Client: The surface this nanobody covers is an acidic loop and neighbouring helices on a flavodoxin-like domain-containing protein from Actinomycetota.

The target sequence is: MARLLIVHHTVSPATRQLLEAVLEGARDDDIEGVEVRAEAALSATASDLLGADAVVLGTPANIGYMSGALKVFFDTVFYPAQGATEGLPYALYVHGDDDASGAVRSVESIAKGMGWRRHRPPVTVTGRPAARDREACWELGAVTALAALERA

The starting nanobody is: EVQLVESGGGLVQPGGSLRLSCAASGFTFSVYRMGWFRQAPGQEREFVAWIGGISGKTYYSDSAKGRFTISRDNAKNTVYLQMNSLKPEDTGVYFCAKAPRSPRYPELYISWGQGTQVTVSS

Predicted structure:
Amino acid sequence: MARLLIVHHTVSPATRQLLEAVLEGARDDDIEGVEVRAEAALSATASDLLGADAVVLGTPANIGYMSGALKVFFDTVFYPAQGATEGLPYALYVHGDDDASGAVRSVESIAKGMGWRRHRPPVTVTGRPAARDREACWELGAVTALAALERA
Amino acid sequence: EVQLVESGGGLVQPGGSLRLSCAASGFTFSVYRMGWFRQAPGQEREFVAWIGGISGKTYYSDSAKGRFTISRDNAKNTVYLQMNSLKPEDTGVYFCAKAPRSPRYPELYISWGQGTQVTVSS
Repeated sequence: MARLLIVHHTVSPATRQLLEAVLEGARDDDIEGVEVRAEAALSATASDLLGADAVVLGTPANIGYMSGALKVFFDTVFYPAQGATEGLPYALYVHGDDDASGAVRSVESIAKGMGWRRHRPPVTVTGRPAARDREACWELGAVTALAALERA
Repeated sequence: EVQLVESGGGLVQPGGSLRLSCAASGFTFSVYRMGWFRQAPGQEREFVAWIGGISGKTYYSDSAKGRFTISRDNAKNTVYLQMNSLKPEDTGVYFCAKAPRSPRYPELYISWGQGTQVTVSS
């Protein structure tokens, strides 16, 4: 059983819509053999990460950066996972009011330092999520669940 | 931009065979269900067959079972419909469709090609 971990900071209707789309994609019944675990960033542990075959990260764009909650997750797991998660496929979705680029850069910088592999381009959404934004997140979830299955 | 381009239609005698192809682009083909539909003049579009993205599981309409085979090649982003033992009632325009990925997002998740004409007559 492959494991997909979704680590998310979900604090608004917009971030909830994106998370729900990712979950539906990752849990699509066309994909068998993947256990999908969603953890709030403040609740996710190093053990959760070390058991994952792929990761989706979700964050609002807060003042040009990832959310503080997602940063806490990274701070919590950085040293316990050091050397143990090299090559881990990850994907990212970001929601901002205006601009998601700083949040994307901040996450990608840390993920690179952890040796993780960017599985596909991040999904960035500004303003109220449109149907195509929700579809992009669905696809992100499905493709990342497939990456978990292939790695496991 | 999602594009679906059907080909392989034509005129064929009853009992003949055709193979339809649908070239897909603009989305991650391998994770989507793909389908074939057909439409005779003055009729609504009729389901013919579905194929799962990753699973490859197939489902056929009653009229297609035993005569038609849907398949896909994820490396070529292409879905096929092999049609054997063709009958005049199979005449119509055949459309490739990107399936709804979830019942949560109707209409925006069905994308159609322009269609390819299949005519079965003596």

How do they meet?

Consultant: The binder's CDR1 and CDR2 meet the target loop around Asp28, Asp29 and Asp30, while CDR1 and CDR3 lie against the helix bearing Glu135, Trp138 and Glu139. Numbering is sequential along each chain, with no antibody scheme. Every structure and outcome here is a computational prediction, and none comes from an assay. Each variant is compared with the reference, the best design up to that point.

Client: In which direction does Ser30→Ile push binding?

Consultant: Upward, in the prediction, so this variant becomes the reference. The CDR1 serine only grazes the target's Leu146, whereas isoleucine rests against it. A larger nonpolar side chain probably suits that leucine better.

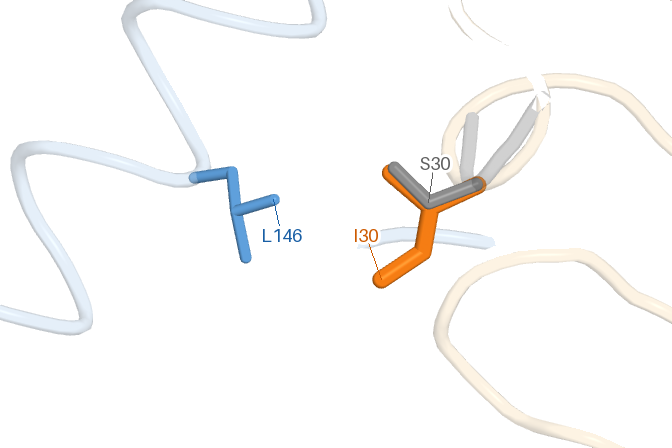
Ser30→Ile beside target Leu146, with the old side chain gray, the new one orange and the target residue blue. Each close-up shows one of several predicted models, with close polar atoms joined by dashes; the text follows the consensus of the predictions, so the two can differ.

Client: Would Ile54→His disrupt binding to the target?

Consultant: No, predicted binding looks undisturbed, and the reference stays. This CDR2 residue loses contact with target Ile31 but keeps its backbone hydrogen bond to Asp30 and its contact with Leu146, which may be enough.

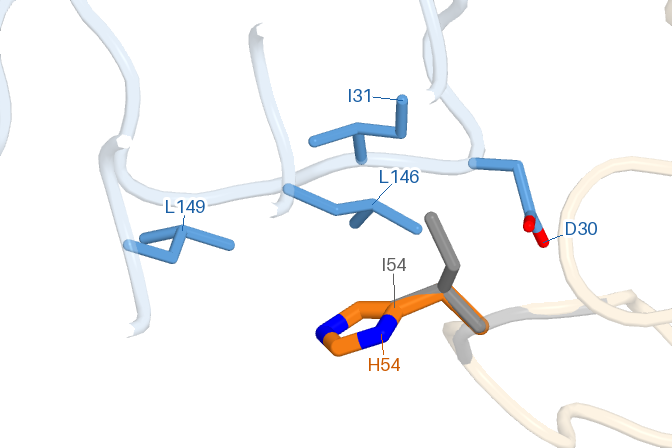
Ile54→His with target Asp30, Ile31, Leu146 and Leu149.

Client: Does Pro103→Gly do anything to binding at all?

Consultant: Yes, it is predicted to strengthen it, and the mutation is carried forward. Neither residue at this CDR3 position makes lasting contact with the target, though the binder's Val31 gains contact with target Trp138. A more flexible loop might let the binder settle differently, but the contacts offer no direct explanation.

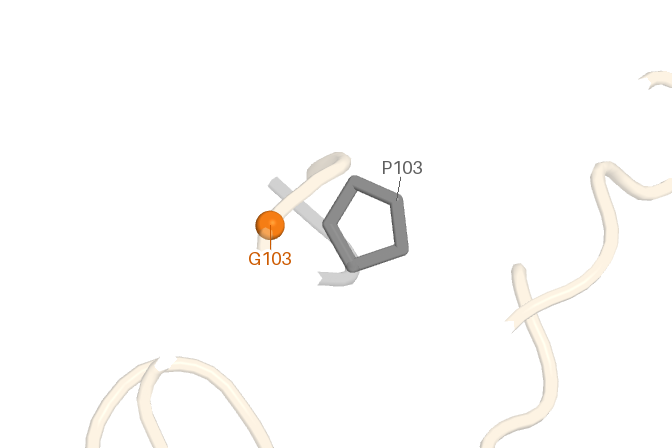
Pro103→Gly, with no target residue near enough to draw.

Client: Is Leu108→Glu bad news for binding?

Consultant: Neither good nor bad, as modelled, so the reference keeps leucine. Neither side chain engages the target steadily from this CDR3 position, which may be why an added negative charge is tolerated despite the acidic site.

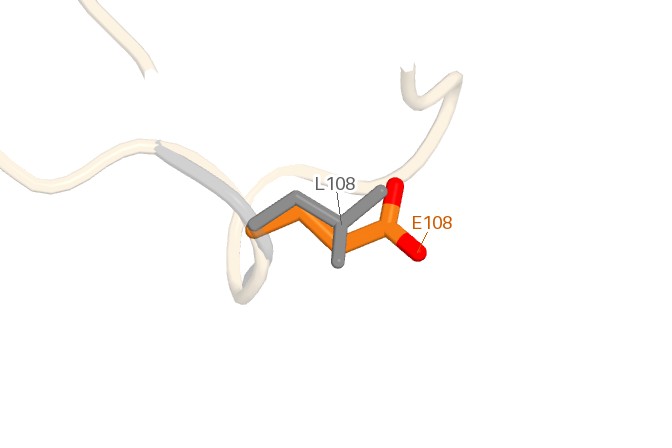
Leu108→Glu, with no target residue within drawing range.

Client: In which direction does Tyr32→Asn push binding?

Consultant: Downward, by prediction, so tyrosine stays. In CDR1 it hydrogen-bonds to target Glu135 and Glu139 and lies against Trp138 and Glu139. Asparagine keeps only the bond to Glu139, probably being too small to span the rest. Elsewhere, binder Ile110 loses contact with target Glu135, while binder Ile30 renews a contact with Leu146 that is not steady in the reference.

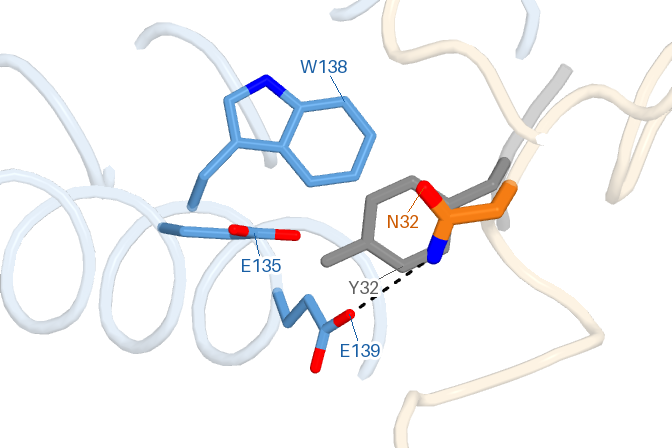
Tyr32→Asn with target Glu135, Trp138 and Glu139.

Client: Would Val31→Trp disrupt binding?

Consultant: Yes, predicted binding is severely disrupted, and the variant is dropped. The CDR1 valine nestles against target Trp138, Ala142 and Val143. With tryptophan there is no reliable placement of the binder, so its contacts are unknown. The large ring plausibly cannot fit so close to the helix.

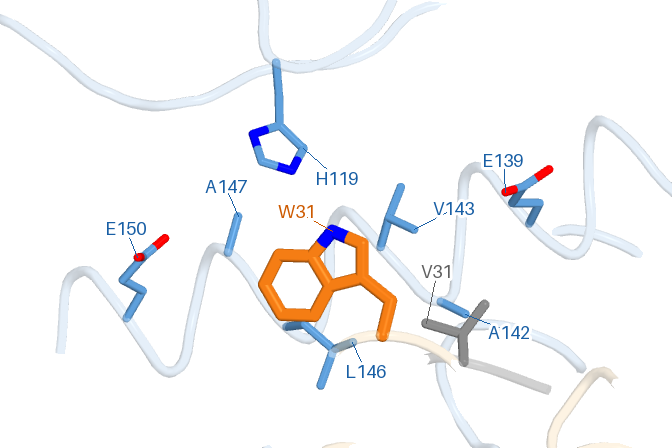
Val31→Trp with target residues including Glu139, Ala142, Val143 and Leu146.

Client: Does Gly53→Ile do anything to binding?

Consultant: Yes, it greatly weakens computed binding, so glycine stays. Isoleucine keeps this CDR2 position's backbone hydrogen bond to target Asp30 and adds contact with Asp30 and Ile31. However, binder Ile54 loses its backbone bond to Asp30, and binder Thr28 loses its backbone bond and packing with Glu139. The extra bulk seems to shift the binder, costing more than it adds.

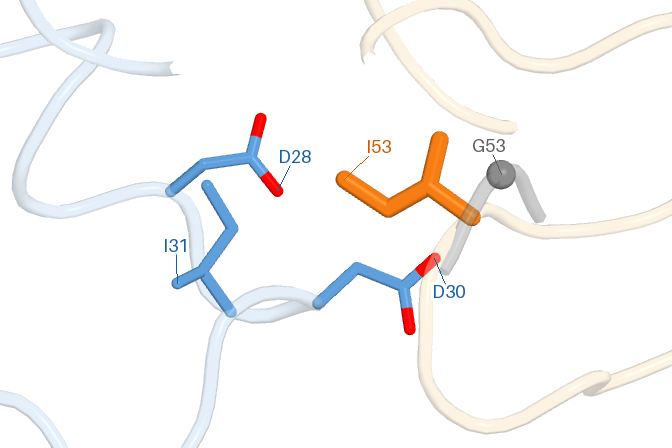
Gly53→Ile with target Asp28, Asp30 and Ile31.

Client: Is Ile54→Arg bad news for the binder?

Consultant: No, the prediction is neutral, and the reference stands. Like histidine, arginine keeps the backbone bond to target Asp30 and the contact with Leu146 while giving up Ile31. The position appears tolerant, perhaps because different side chains can preserve those interactions.

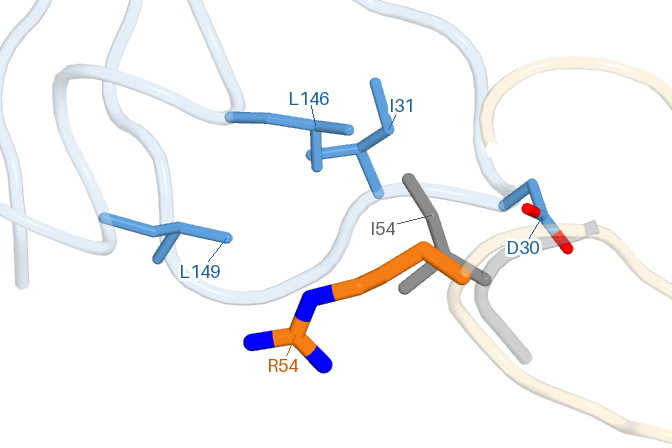
Ile54→Arg with target Asp30, Ile31, Leu146 and Leu149.

Client: Which way does Arg33→Tyr push binding?

Consultant: Sharply downward in the prediction, so arginine is kept. From CDR1 it forms salt bridges with target Asp28 and Asp29 and leans on Asp30. Tyrosine retains only the Asp30 contact, suggesting that this acidic loop needs a positive partner.

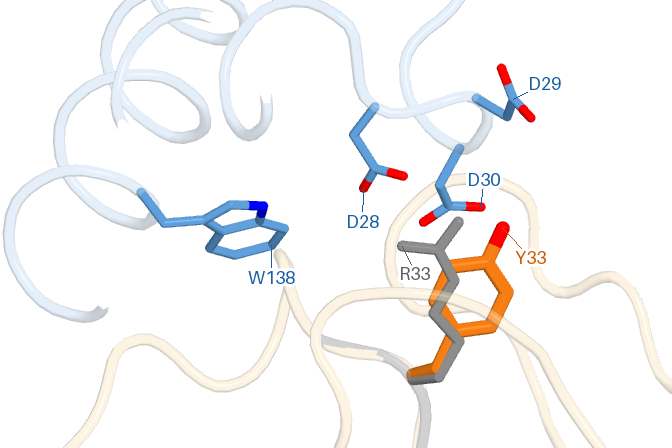
Arg33→Tyr with target Asp28, Asp29, Asp30 and Trp138.

Client: Would Pro100→Gly disrupt binding?

Consultant: No, modelled binding is about the same, and proline remains. This CDR3 proline sits against target Trp138, while glycine merely brushes Trp138 and Asp28. Binder Val31 also loses its Trp138 contact. The contacts don't explain why these losses cost so little.

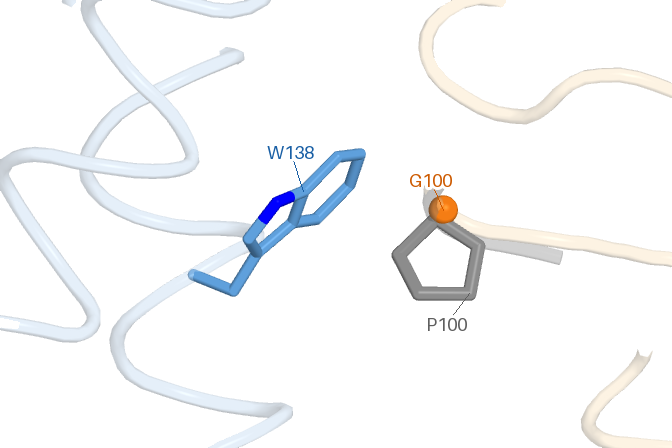
Pro100→Gly beside target Trp138.

Client: Does Arg33→Gly have any effect on binding?

Consultant: Yes, it is expected to weaken it greatly, so the reference is unchanged. Glycine has no stable contact with the target, and a new contact between binder Ser55 and target Asp30 does not compensate. Both a large and a tiny replacement lose the salt bridges to Asp28 and Asp29, which points to charge as the likely cause.

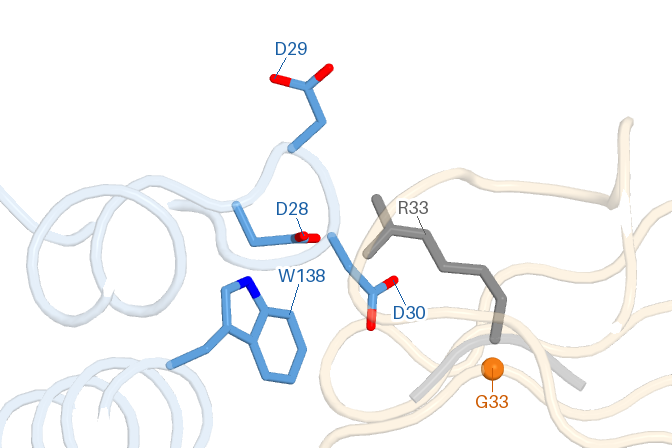
Arg33→Gly with target Asp28, Asp29, Asp30 and Trp138.

Client: Are Gly52→Ser and Ala99→Ser together bad news for binding?

Consultant: No, they are predicted to be good news, and both enter the reference. In CDR2, Gly52 hardly reaches target Asp30, whereas serine hydrogen-bonds to it, and binder Ile54 now rests against that aspartate too. Position 99 in CDR3 has no steady target contact before or after. The new bond is a plausible reason, but neither mutation appears alone, so the credit belongs to the pair.

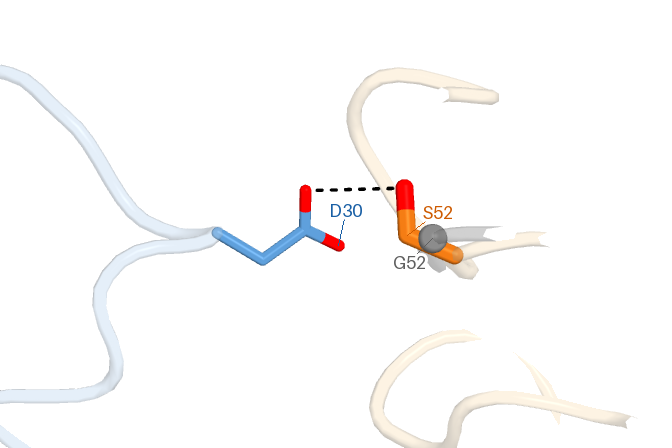
Gly52→Ser beside target Asp30.

Client: In which direction does Tyr32→Met move binding?

Consultant: Downward, as computed, so tyrosine is retained. Methionine still lies against target Trp138 and Glu139 but loses the hydrogen bonds to Glu135 and Glu139. Taken with asparagine, this suggests the position needs both tyrosine's bulk and its far-reaching hydroxyl.

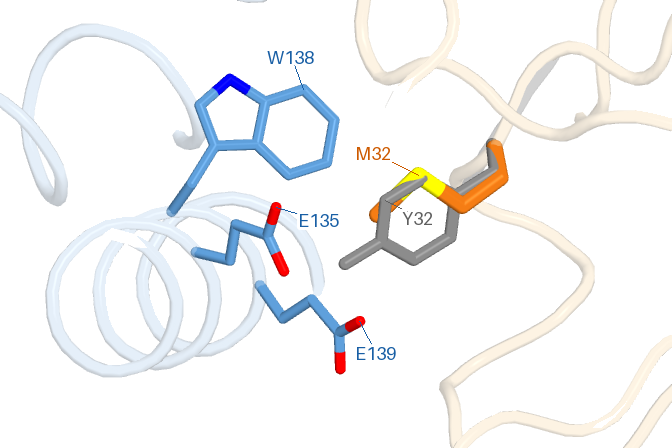
Tyr32→Met with target Glu135, Trp138 and Glu139.

Client: Would Ser55→Thr disrupt binding?

Consultant: No, it looks undisturbed in the prediction, and the reference keeps serine. Threonine trades this CDR2 residue's hydrogen bonds to target Asp30 for simple packing. Binder Gly53 also loses its backbone bond to Asp30, while binder Arg33 gains contact there. The new packing may offset the lost bonds.

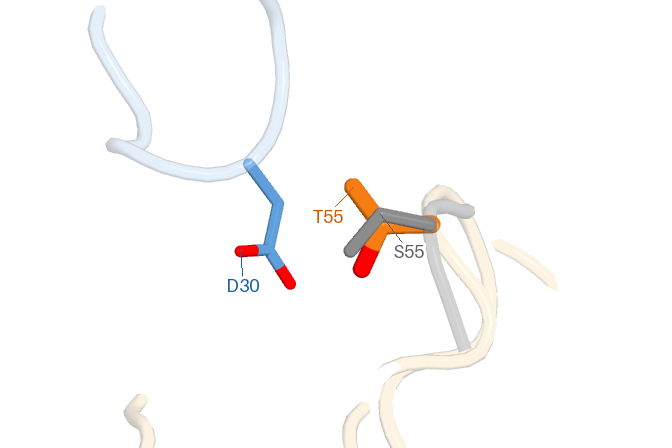
Ser55→Thr beside target Asp30.

Client: Do Thr28→Leu and Ser55→Pro together do anything to binding?

Consultant: Yes, they weaken predicted binding greatly, and neither is kept. In CDR1, leucine touches target Arg120 and Val143 but loses threonine's hydrogen bonds and packing with Glu139. Proline, which has no hydrogen to donate, loses serine's bonds to target Asp30. Binder Ser52 and Ile54 lose theirs too, although Arg33 gains a salt bridge there. Both regions suffer, so the blame cannot be assigned to either mutation.

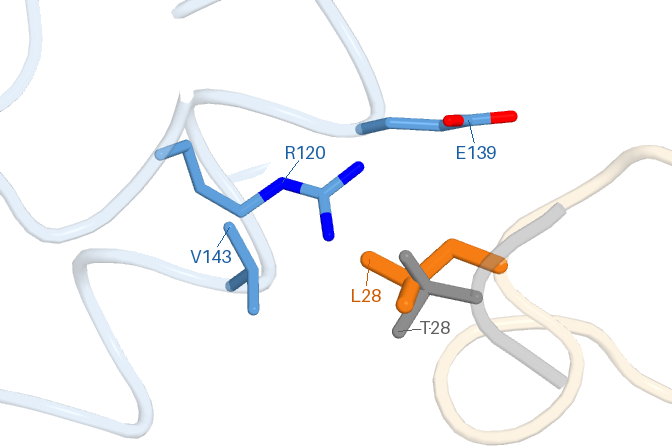
Thr28→Leu with target Arg120, Glu139 and Val143.

Client: Which design comes out best overall?

Consultant: The one carrying Ser30→Ile, Gly52→Ser, Ala99→Ser and Pro103→Gly. It is predicted to bind far better than the start, with a confidently modelled interface.

Its sequence is: EVQLVESGGGLVQPGGSLRLSCAASGFTFIVYRMGWFRQAPGQEREFVAWISGISGKTYYSDSAKGRFTISRDNAKNTVYLQMNSLKPEDTGVYFCAKSPRSGRYPELYISWGQGTQVTVSS

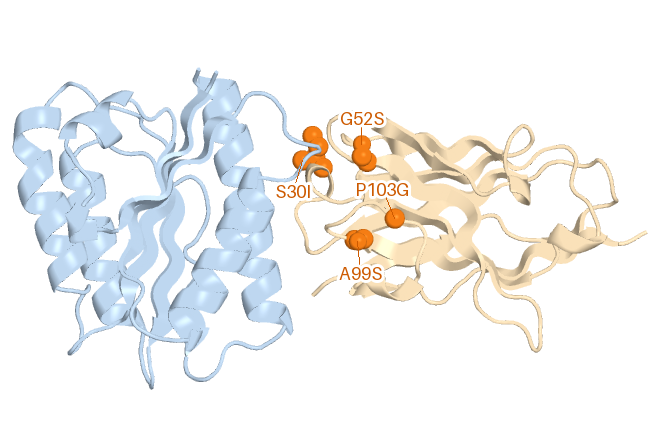
The final complex, with the target pale blue, the binder pale orange and side chains that differ from the start as orange spheres.

Client: What does this target want from a binder?

Consultant: At the acidic loop, the predictions favor a positive side chain, binder Arg33, facing target Asp28 and Asp29. They also favor hydrogen bonds from binder positions 52 to 55 around target Asp30, with a tiny glycine at 53 and some freedom at 54.

Along the helix, they favor binder Tyr32 bridging target Glu135 and Glu139, and a compact nonpolar Val31 near Trp138 and Ala142. The best design also keeps binder Thr28 bonded to Glu139, and pairs binder Lys98 and Arg101 with target Glu135 and Glu24, though no variant isolates these. Binder Ile30 and Gly103 are favored despite having no steady contact in the final model.

The predictions argue against bulk at binder positions 31 or 53, losing the charge at 33, replacing the tyrosine at 32, and combining leucine at 28 with proline at 55.